The target is a DUF7344 domain-containing protein from Natrialbaceae.

Target sequence: MIHTDSDSGPLSLDELFGLLAQRRRRYVLYELRDRDHVDVRELAVAIVARETNDPPDNVPEERIERVSIRLHHNDLPMLHDAKLLEYDERQGDVSASTYFELVEKYLEVAEEDEDGTSLS

Starting nanobody binder, numbered sequentially along the chain: QVQLVQSGGGLVQAGGSLRLSCAASVRISSINLLGWYRQAPGKQRELVASIIGDESPSYADSGKGRFTISRDNAKNTVYLQMNRLKPEDTAVYYCHAWRVSGDYFSAWGQGTQVTVSS

Modelled complex:
């Protein structure tokens, strides 16, 4: 059941795929599938590590800060408003919402294709 | 606890100007995101202008060319200069300061009403 209004329910399919079109938003959702709970900085580290194919310990602080800002400013509010995650801005904490399971099947397919292995 | 205290705002005729101020209880040079947002009745809060780190300011289309965000690090104050105001600019304006490097915080000013009459 993917159909939406801000208060009433899940997203339409068009809205969902619009959100998933941005790689960084997909990476957010992958992390929440694997974790119950993450803070914004931890999330940014994981995302930069994926973007650069670097170990998390090698990720430059400047990149972490820039991704953290983009998450806070844009992606986390969008995903929160779509009810795909809960963003506690005061604490800087992110957790999966009750609607998260509705998108898990799409995330599984998308993640396989992120490497390009299935498309080559 | 980080506090942002706003001043300025009020009633102004269309075409007029206002300057909003936001004084912070911490050094604003340490803040990752400084911004001004506004919320009109029945609408979601929207970004108006922002400064990220030491980068050049960024502006939403609604105020581009008319609004200027600036900061005075010595006074720990961020400003929004609003020129050529339109009735559509009527809203409650909020300053925002956000930091992820070091001790995390997210702070909002108390809000100030800006009303632009035709």
């Amino acid at each position: 059941m993917i159909h939406t209004d801000s208060d009433s329910g899940p997203l339409s399919l068009d809205e969902l795929f619009g959100l998933l079109a941005q790689r960084r938003r997909r990476y957010v959702l992958y992390e929440l599938r694997d974790r119950d709970h993450v803070d914004v900085r931890e999330l940014a580290v994981a995302i930069v590590a994926r973007e650069t194919n670097d170990p998390p310990d090698n990720v430059p602080e400047e990149r972490i800060e820039r991704v953290s800002i983009r998450l806070h400013h844009n992606d986390l509010p969008m995903l929160h408003d779509a009810k795909l995650l809960e963003y506690d801005e005061r604490q800087g904490d992110v957790s999966a919402s009750t609607y998260f399971e509705l998108v898990e099947k799409y995330l599984e397919v998308a993640e396989e294709d992120e490497d390009g292995t299935s498309l080559s | 606890q980080v506090q942002l205290v706003q001043s300025g705002g009020g009633l102004v005729q269309a075409g007029g100007s206002l300057r909003l101020s936001c004084a912070a209880s911490v050094r604003i040079s340490s803040i990752n995101l400084l911004g001004w947002y506004r919320q009109a009745p029945g609408k979601q809060r929207e970004l108006v202008a922002s400064i990220i780190g030491d980068e050049s300011p960024s502006y939403a289309d609604s105020g581009k060319g008319r609004f200027t965000i600036s900061r005075d690090n010595a006074k720990n104050t961020v400003y929004l200069q609003m020129n050529r105001l339109k009735p559509e600019d009527t809203a409650v304006y909020y300053c925002h300061a956000w930091r992820v490097s070091g001790d995390y915080f997210s702070a909002w000013g108390q809000g100030t009403q800006v009303t632009v009459s035709s």

All structures and binding effects described here are computed predictions, not experimental measurements.

Under S101R+Y104L, the predicted interface becomes much weaker than that of the starting design, the first reference. In the binder's CDR3, Ser101 lies against target Glu65, while Tyr104 hydrogen-bonds to the backbone of target Glu89 and rests on Gln91 and Gly92. Leucine lacks tyrosine's ring and hydroxyl, but the mutant cannot be placed reliably, and either edit could be responsible.

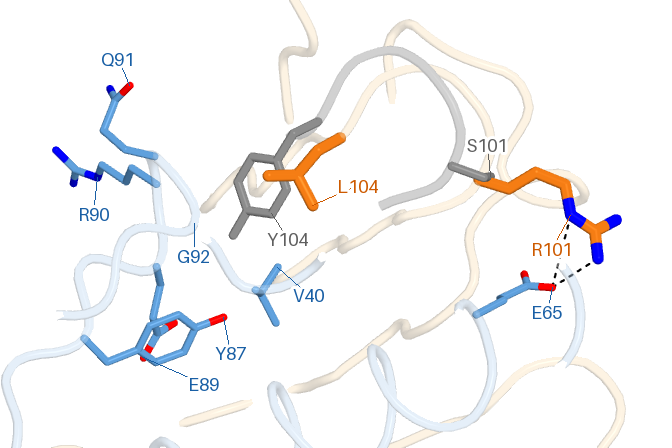
Y104L and S101R near target Glu65, Glu89, Gln91 and Gly92, with old side chains gray, new ones orange and target residues blue. These views use one predicted model apiece and draw its polar contacts as dashes; the text follows the consensus of the predictions, so the two can differ.

With L33M+S101Q, the binder is expected to bind the target less readily. Met33 in CDR1 keeps leucine's contact with target His73. Gln101 trades serine's contact with target Glu65 for a hydrogen bond to Glu61, and binder Asn32 gains one to Glu65. These added bonds do not explain the decline.

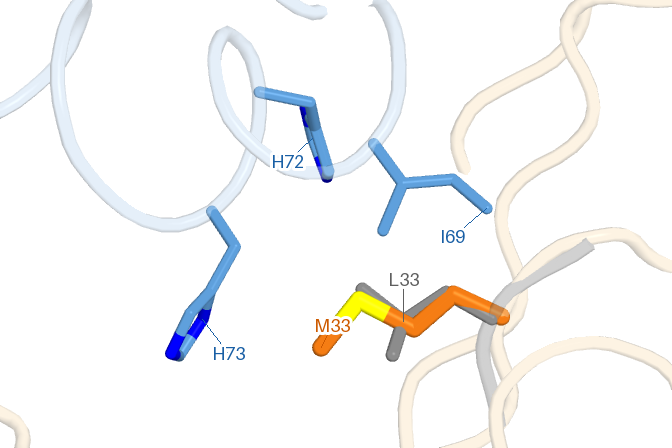
L33M beside target Ile69, His72 and His73.

On trying S50D+S106D, modelled binding drops sharply, and no dependable complex emerges. In the reference, CDR2 Ser50 only grazes target His73, and CDR3 Ser106 hydrogen-bonds to target Glu89. Aspartate at 106 would bring a negative charge up to that glutamate, so repulsion is a plausible contributor.

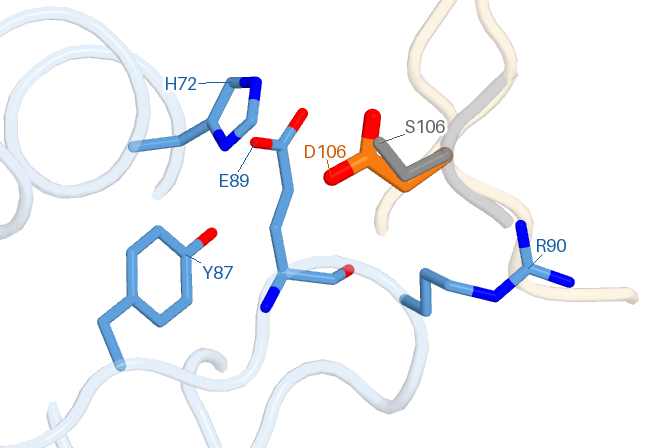
S106D laid onto the reference pose, near target His72 and Glu89.

L33Q+S106D yields a binder predicted to grip the target far less firmly than the reference, with its position unresolved. Gln33 puts a polar amide where leucine meets target His73, and Asp106 again replaces a hydrogen-bonding partner of target Glu89. The recurrence casts suspicion on the aspartate without isolating it.

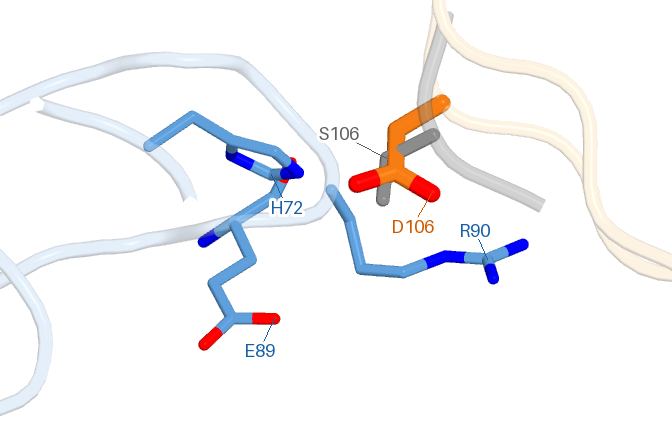
S106D with target His72, Glu89 and Arg90.

Under E55T+S106A, the computed interface becomes weaker. The shorter, neutral Thr55 gives up the salt bridge from CDR2 Glu55 to target Arg66 and finds no lasting replacement. Ala106 still touches target Glu89 but has no hydroxyl to bond with it. Either polar loss could matter.

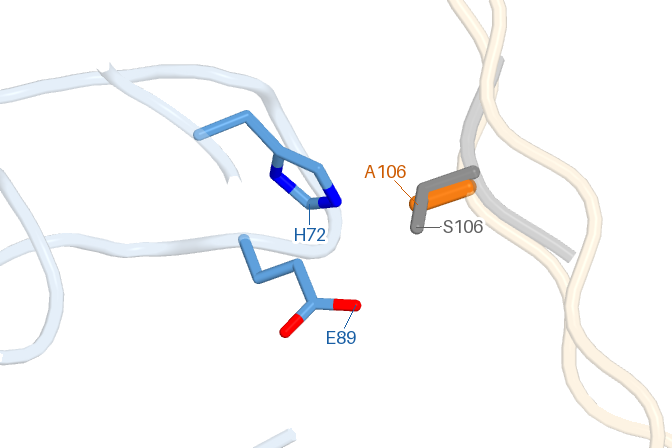
S106A next to target His72 and Glu89.

With L33I+V100L, the binder is predicted to bind much less readily, and its placement is uncertain. Reference Leu33 contacts target His73, and CDR3 Val100 sits against target Arg41 and Ser68. Both edits preserve hydrophobicity but move a side-chain branch, which suggests that shape matters at one or both sites.

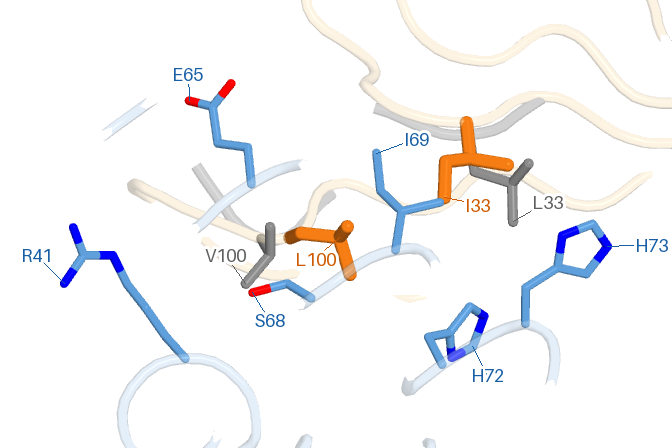
V100L and L33I overlaid on the reference pose, near target Arg41, Ser68 and His73.

When L33M+S106A is tried, modelled binding holds about steady. Met33 stays against target His73, Ala106 touches target Glu89 without serine's hydrogen bond, and binder framework Tyr37 gains a bond to His73. Tolerance of this pair hints that S101Q and E55T account for the earlier declines involving these edits, although compensation is possible. The reference is unchanged.

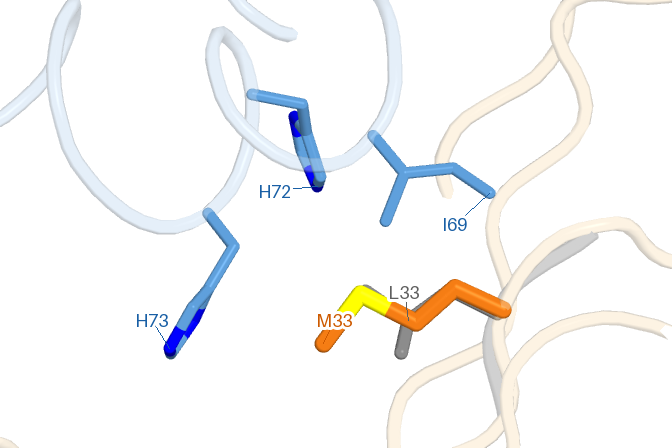
L33M among target Ile69, His72 and His73.

N32M+E55W yields a binder expected to grip far less firmly. Reference Asn32, in CDR1, leans on target Ile69, and Glu55 pairs with target Arg66. Both become larger and less polar, and tryptophan cannot form the salt bridge. With no trustworthy structure for the mutant, crowding and lost polar interactions cannot be told apart.

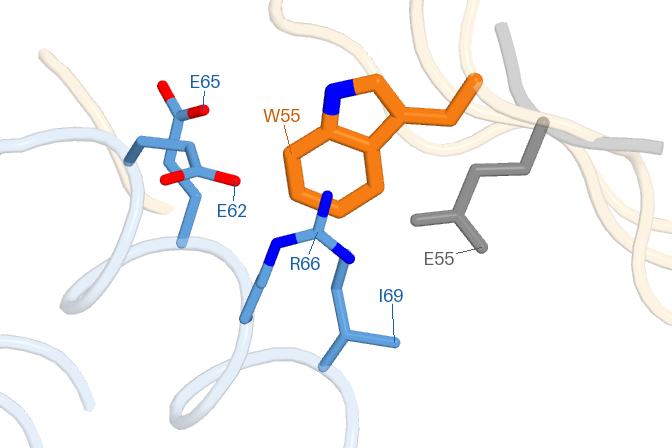
E55W near target Glu62, Glu65, Arg66 and Ile69.

Under S50Y+I52P, the predicted interface becomes stronger. Where Ser50 scarcely reaches target His73, Tyr50 lies against it and forms a hydrogen bond. Pro52 retains isoleucine's contact with target Ile69 and may stiffen CDR2. Binder Tyr104 gains packing with target Glu89 as Ser106 loses it, and the salt bridge from Glu55 to target Arg66 disappears, so that bridge seems dispensable here. Better coverage of His73 is a plausible source of the gain, though neither edit is tested alone. This mutant becomes the reference.

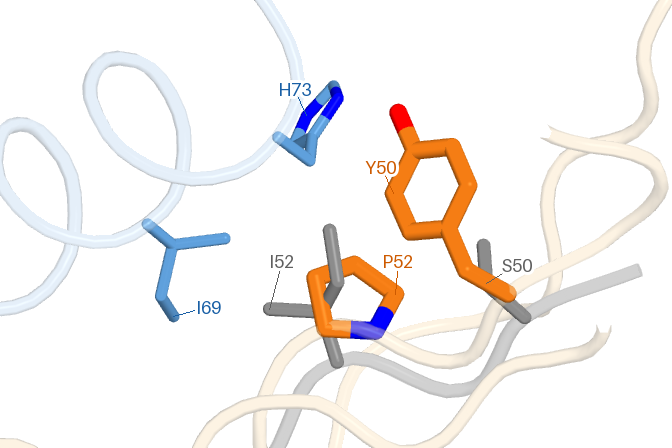
I52P and S50Y beside target Ile69 and His73.

With L33I+Y104H, the binder is expected to bind much less readily, and no convincing arrangement is found. Ile33 reshapes the residue next to target His73. His104 is aromatic, but it may be too short to reproduce tyrosine's bond to the target Glu89 backbone and its contacts with Gln91 and Gly92. Both positions have featured in earlier losses, leaving the cause open.

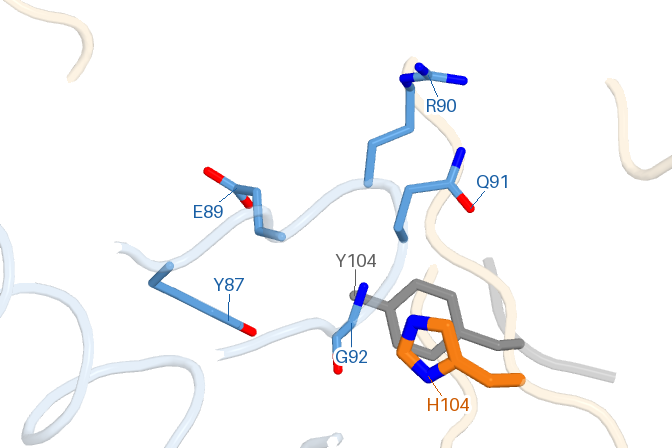
Y104H near target Glu89, Gln91 and Gly92.

On trying Y50D+S106D, computed binding falls steeply, with no reliable placement. Asp50 removes the ring that covers and bonds to target His73, while Asp106 replaces the hydroxyl bonded to target Glu89. Every mutant carrying Asp106 fares poorly, consistent with charge repulsion, although each has a second edit.

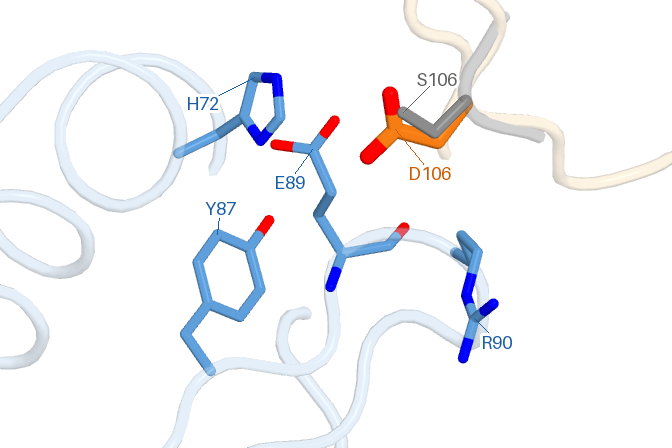
S106D superimposed on the reference pose, with target His72 and Glu89.

R99K+V100I yields a binder predicted to grip about as firmly as the reference. Neither arginine nor lysine at CDR3 position 99 makes sustained contact with the target. Ile100 keeps valine's branch near the backbone and its contacts with target Arg41 and Ser68, while also reaching Val40. Packing against target Glu89 shifts from binder Tyr104 to Ser106. The edits appear tolerated but are not carried forward.

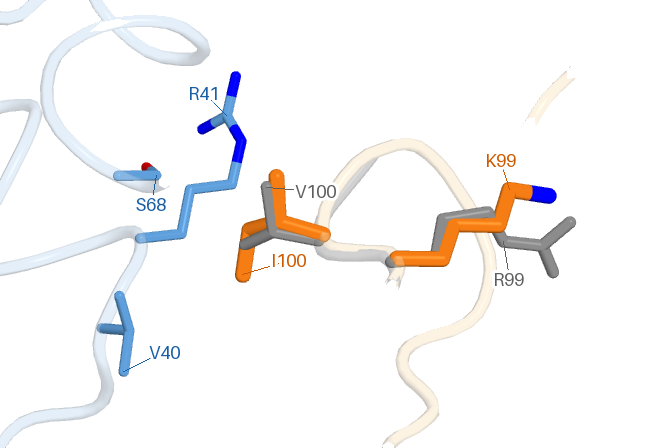
V100I and R99K with target Val40, Arg41 and Ser68.

Under Y50F+S101L, the modelled interface becomes stronger. Phe50 stays against target His73 without tyrosine's hydrogen bond, suggesting that the ring matters more than the hydroxyl. Ser101 only brushes target Glu65 in the reference, whereas Leu101 rests on both Glu61 and Glu65, presumably along the nonpolar stems of these acidic side chains. Binder Asn32 now contacts and hydrogen-bonds to Glu65, and Val100 reaches target Val40. The credit is shared, and both edits enter the new reference.

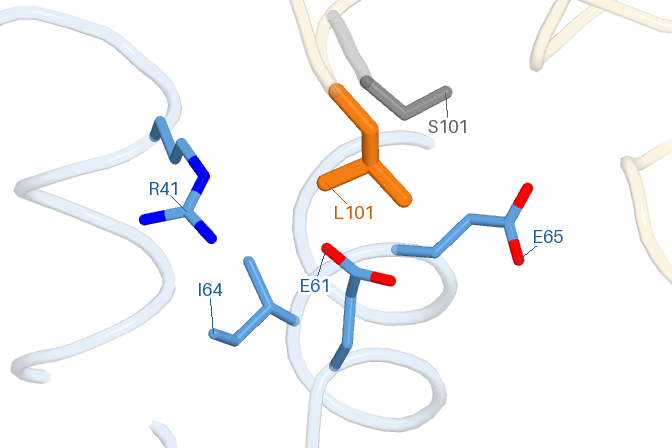
S101L near target Arg41, Glu61, Ile64 and Glu65.

With W98I+L101S, the binder is predicted to bind far less readily. CDR3 Trp98 spans target Val40, Ser68, Ile69 and His72 and hydrogen-bonds to His72; Ile98 retains only packing against His72. Ser101 hardly reaches target Glu65. Binder Asn32 loses its hold on Glu65 and His96 its bond to His72, although Tyr104 now touches that histidine. The broad indole appears hard to replace, but the loss of leucine probably contributes too.

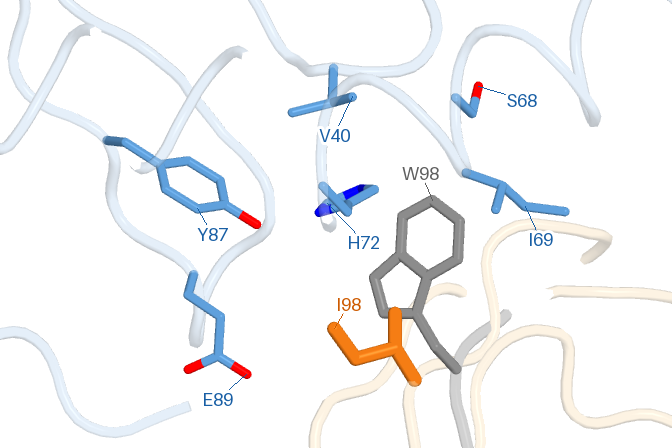
W98I facing target Val40, Ser68, Ile69 and His72.

When F50S+L101A is tried, modelled binding drops markedly. Ser50 makes only glancing contact with target His73, as does Ala101 with target Glu61 and Glu65. Binder Asn32 again releases Glu65, while His96 gains a bond to target Glu89. The small side chains apparently leave uncovered the surfaces that phenylalanine and leucine occupy.

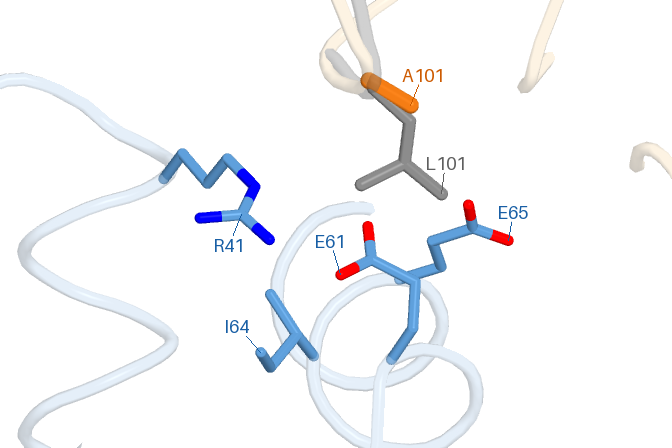
L101A near target Glu61, Ile64 and Glu65.

N32V+L101T yields a binder expected to grip much less firmly. Val32 touches target Glu65 and Ile69 but cannot supply asparagine's hydrogen bond to Glu65. The shorter Thr101 keeps contact with target Glu61 and loses Glu65. Both edits thus loosen the hold on the same glutamate, a likely reason for the decline.

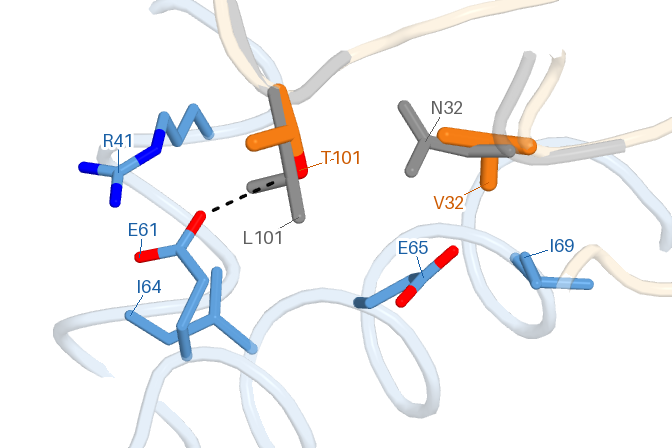
L101T and N32V with target Glu61, Glu65 and Ile69.

Under P52N+V100I, the predicted interface becomes weaker. The contacts offer no explanation: Asn52 still meets target Ile69, and Ile100 keeps target Val40, Arg41 and Ser68. Since V100I is tolerated alongside R99K, the likelier cause is asparagine, which is more flexible than proline and a more polar neighbor for Ile69.

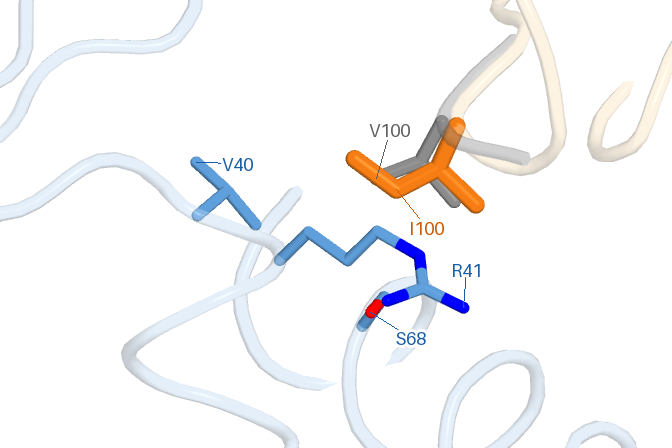
V100I against target Val40, Arg41 and Ser68.

With L33M+L101R, the binder is computed to bind much less readily, and the complex is poorly defined. Reference Leu33 only skims target Ile69, His72 and His73, whereas Leu101 sits against target Glu61 and Glu65. Arginine might seem suited to those acids, yet both mutants carrying it fare badly. Its length or the nearby target Arg41 may interfere, though the accompanying edits prevent a firm assignment.

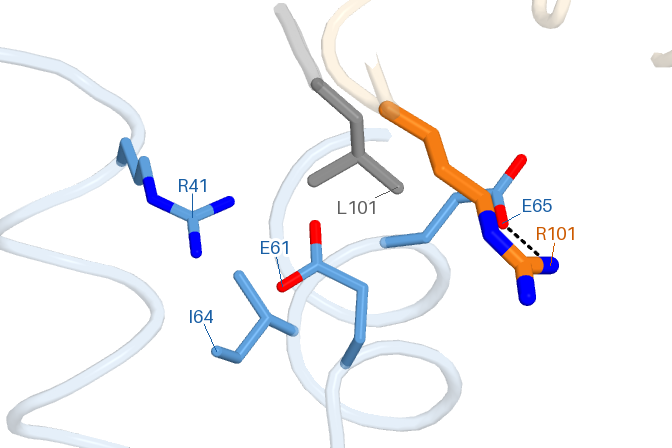
L101R among target Arg41, Glu61, Ile64 and Glu65.

On trying N32G+Y104L, modelled binding falls sharply, with no credible placement on the target. Gly32 removes the side chain bonded to target Glu65. Leu104 removes the tyrosine that bonds to the target Glu89 backbone and lies along Glu89, Gln91 and Gly92. Either loss could unsettle the interface.

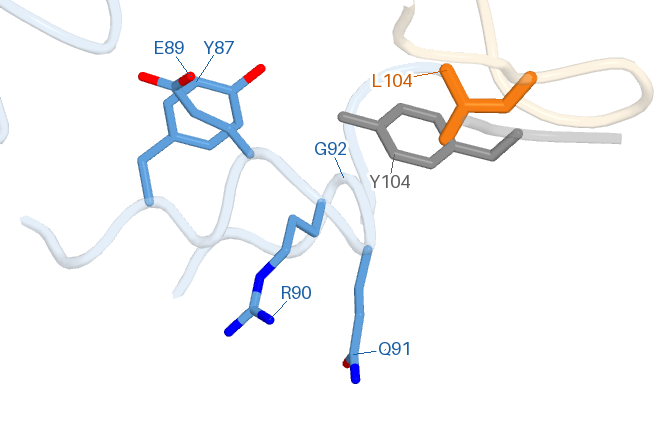
Y104L beside target Glu89, Gln91 and Gly92.

The best design overall is the reference reached with Y50F+S101L, which differs from the start by S50F+I52P+S101L. It is predicted to bind better than the starting nanobody, and its interface is modelled with confidence.

Final sequence: QVQLVQSGGGLVQAGGSLRLSCAASVRISSINLLGWYRQAPGKQRELVAFIPGDESPSYADSGKGRFTISRDNAKNTVYLQMNRLKPEDTAVYYCHAWRVLGDYFSAWGQGTQVTVSS

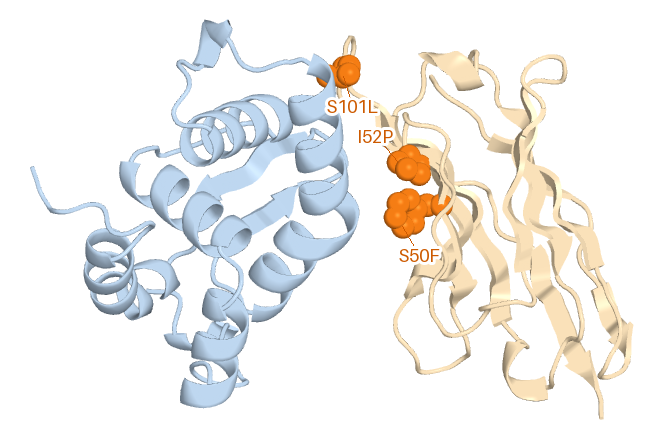
The whole final complex, with the target pale blue, the binder pale orange and side chains that differ from the start as orange spheres.

For this target, the predictions favor nonpolar and aromatic coverage of the helical surface from Glu61 to His73, supported by hydrogen bonds. On the binder, this means an aromatic ring at 50 against target His73, proline at 52 against Ile69, and leucine at 101 against Glu61 and Glu65. Binder Trp98 spans target Val40, Ser68, Ile69 and His72, and joins binder His96 in bonding to His72. Valine or isoleucine suits position 100, beside target Val40, Arg41 and Ser68, while asparagine at 32 supplies a bond to Glu65. Around target Glu89, the favored partners are binder Tyr104, a small neutral residue at 106 such as serine, and framework Trp108, which also hydrogen-bonds to it.

The predictions argue against aspartate at binder position 106, arginine or small polar residues at 101, and small or acidic residues at 50. They also disfavor isoleucine or glutamine at 33, leucine at 100, and the replacements tried for Asn32, Trp98 and Tyr104. Because every mutant combines two edits, these preferences for individual positions remain inferences.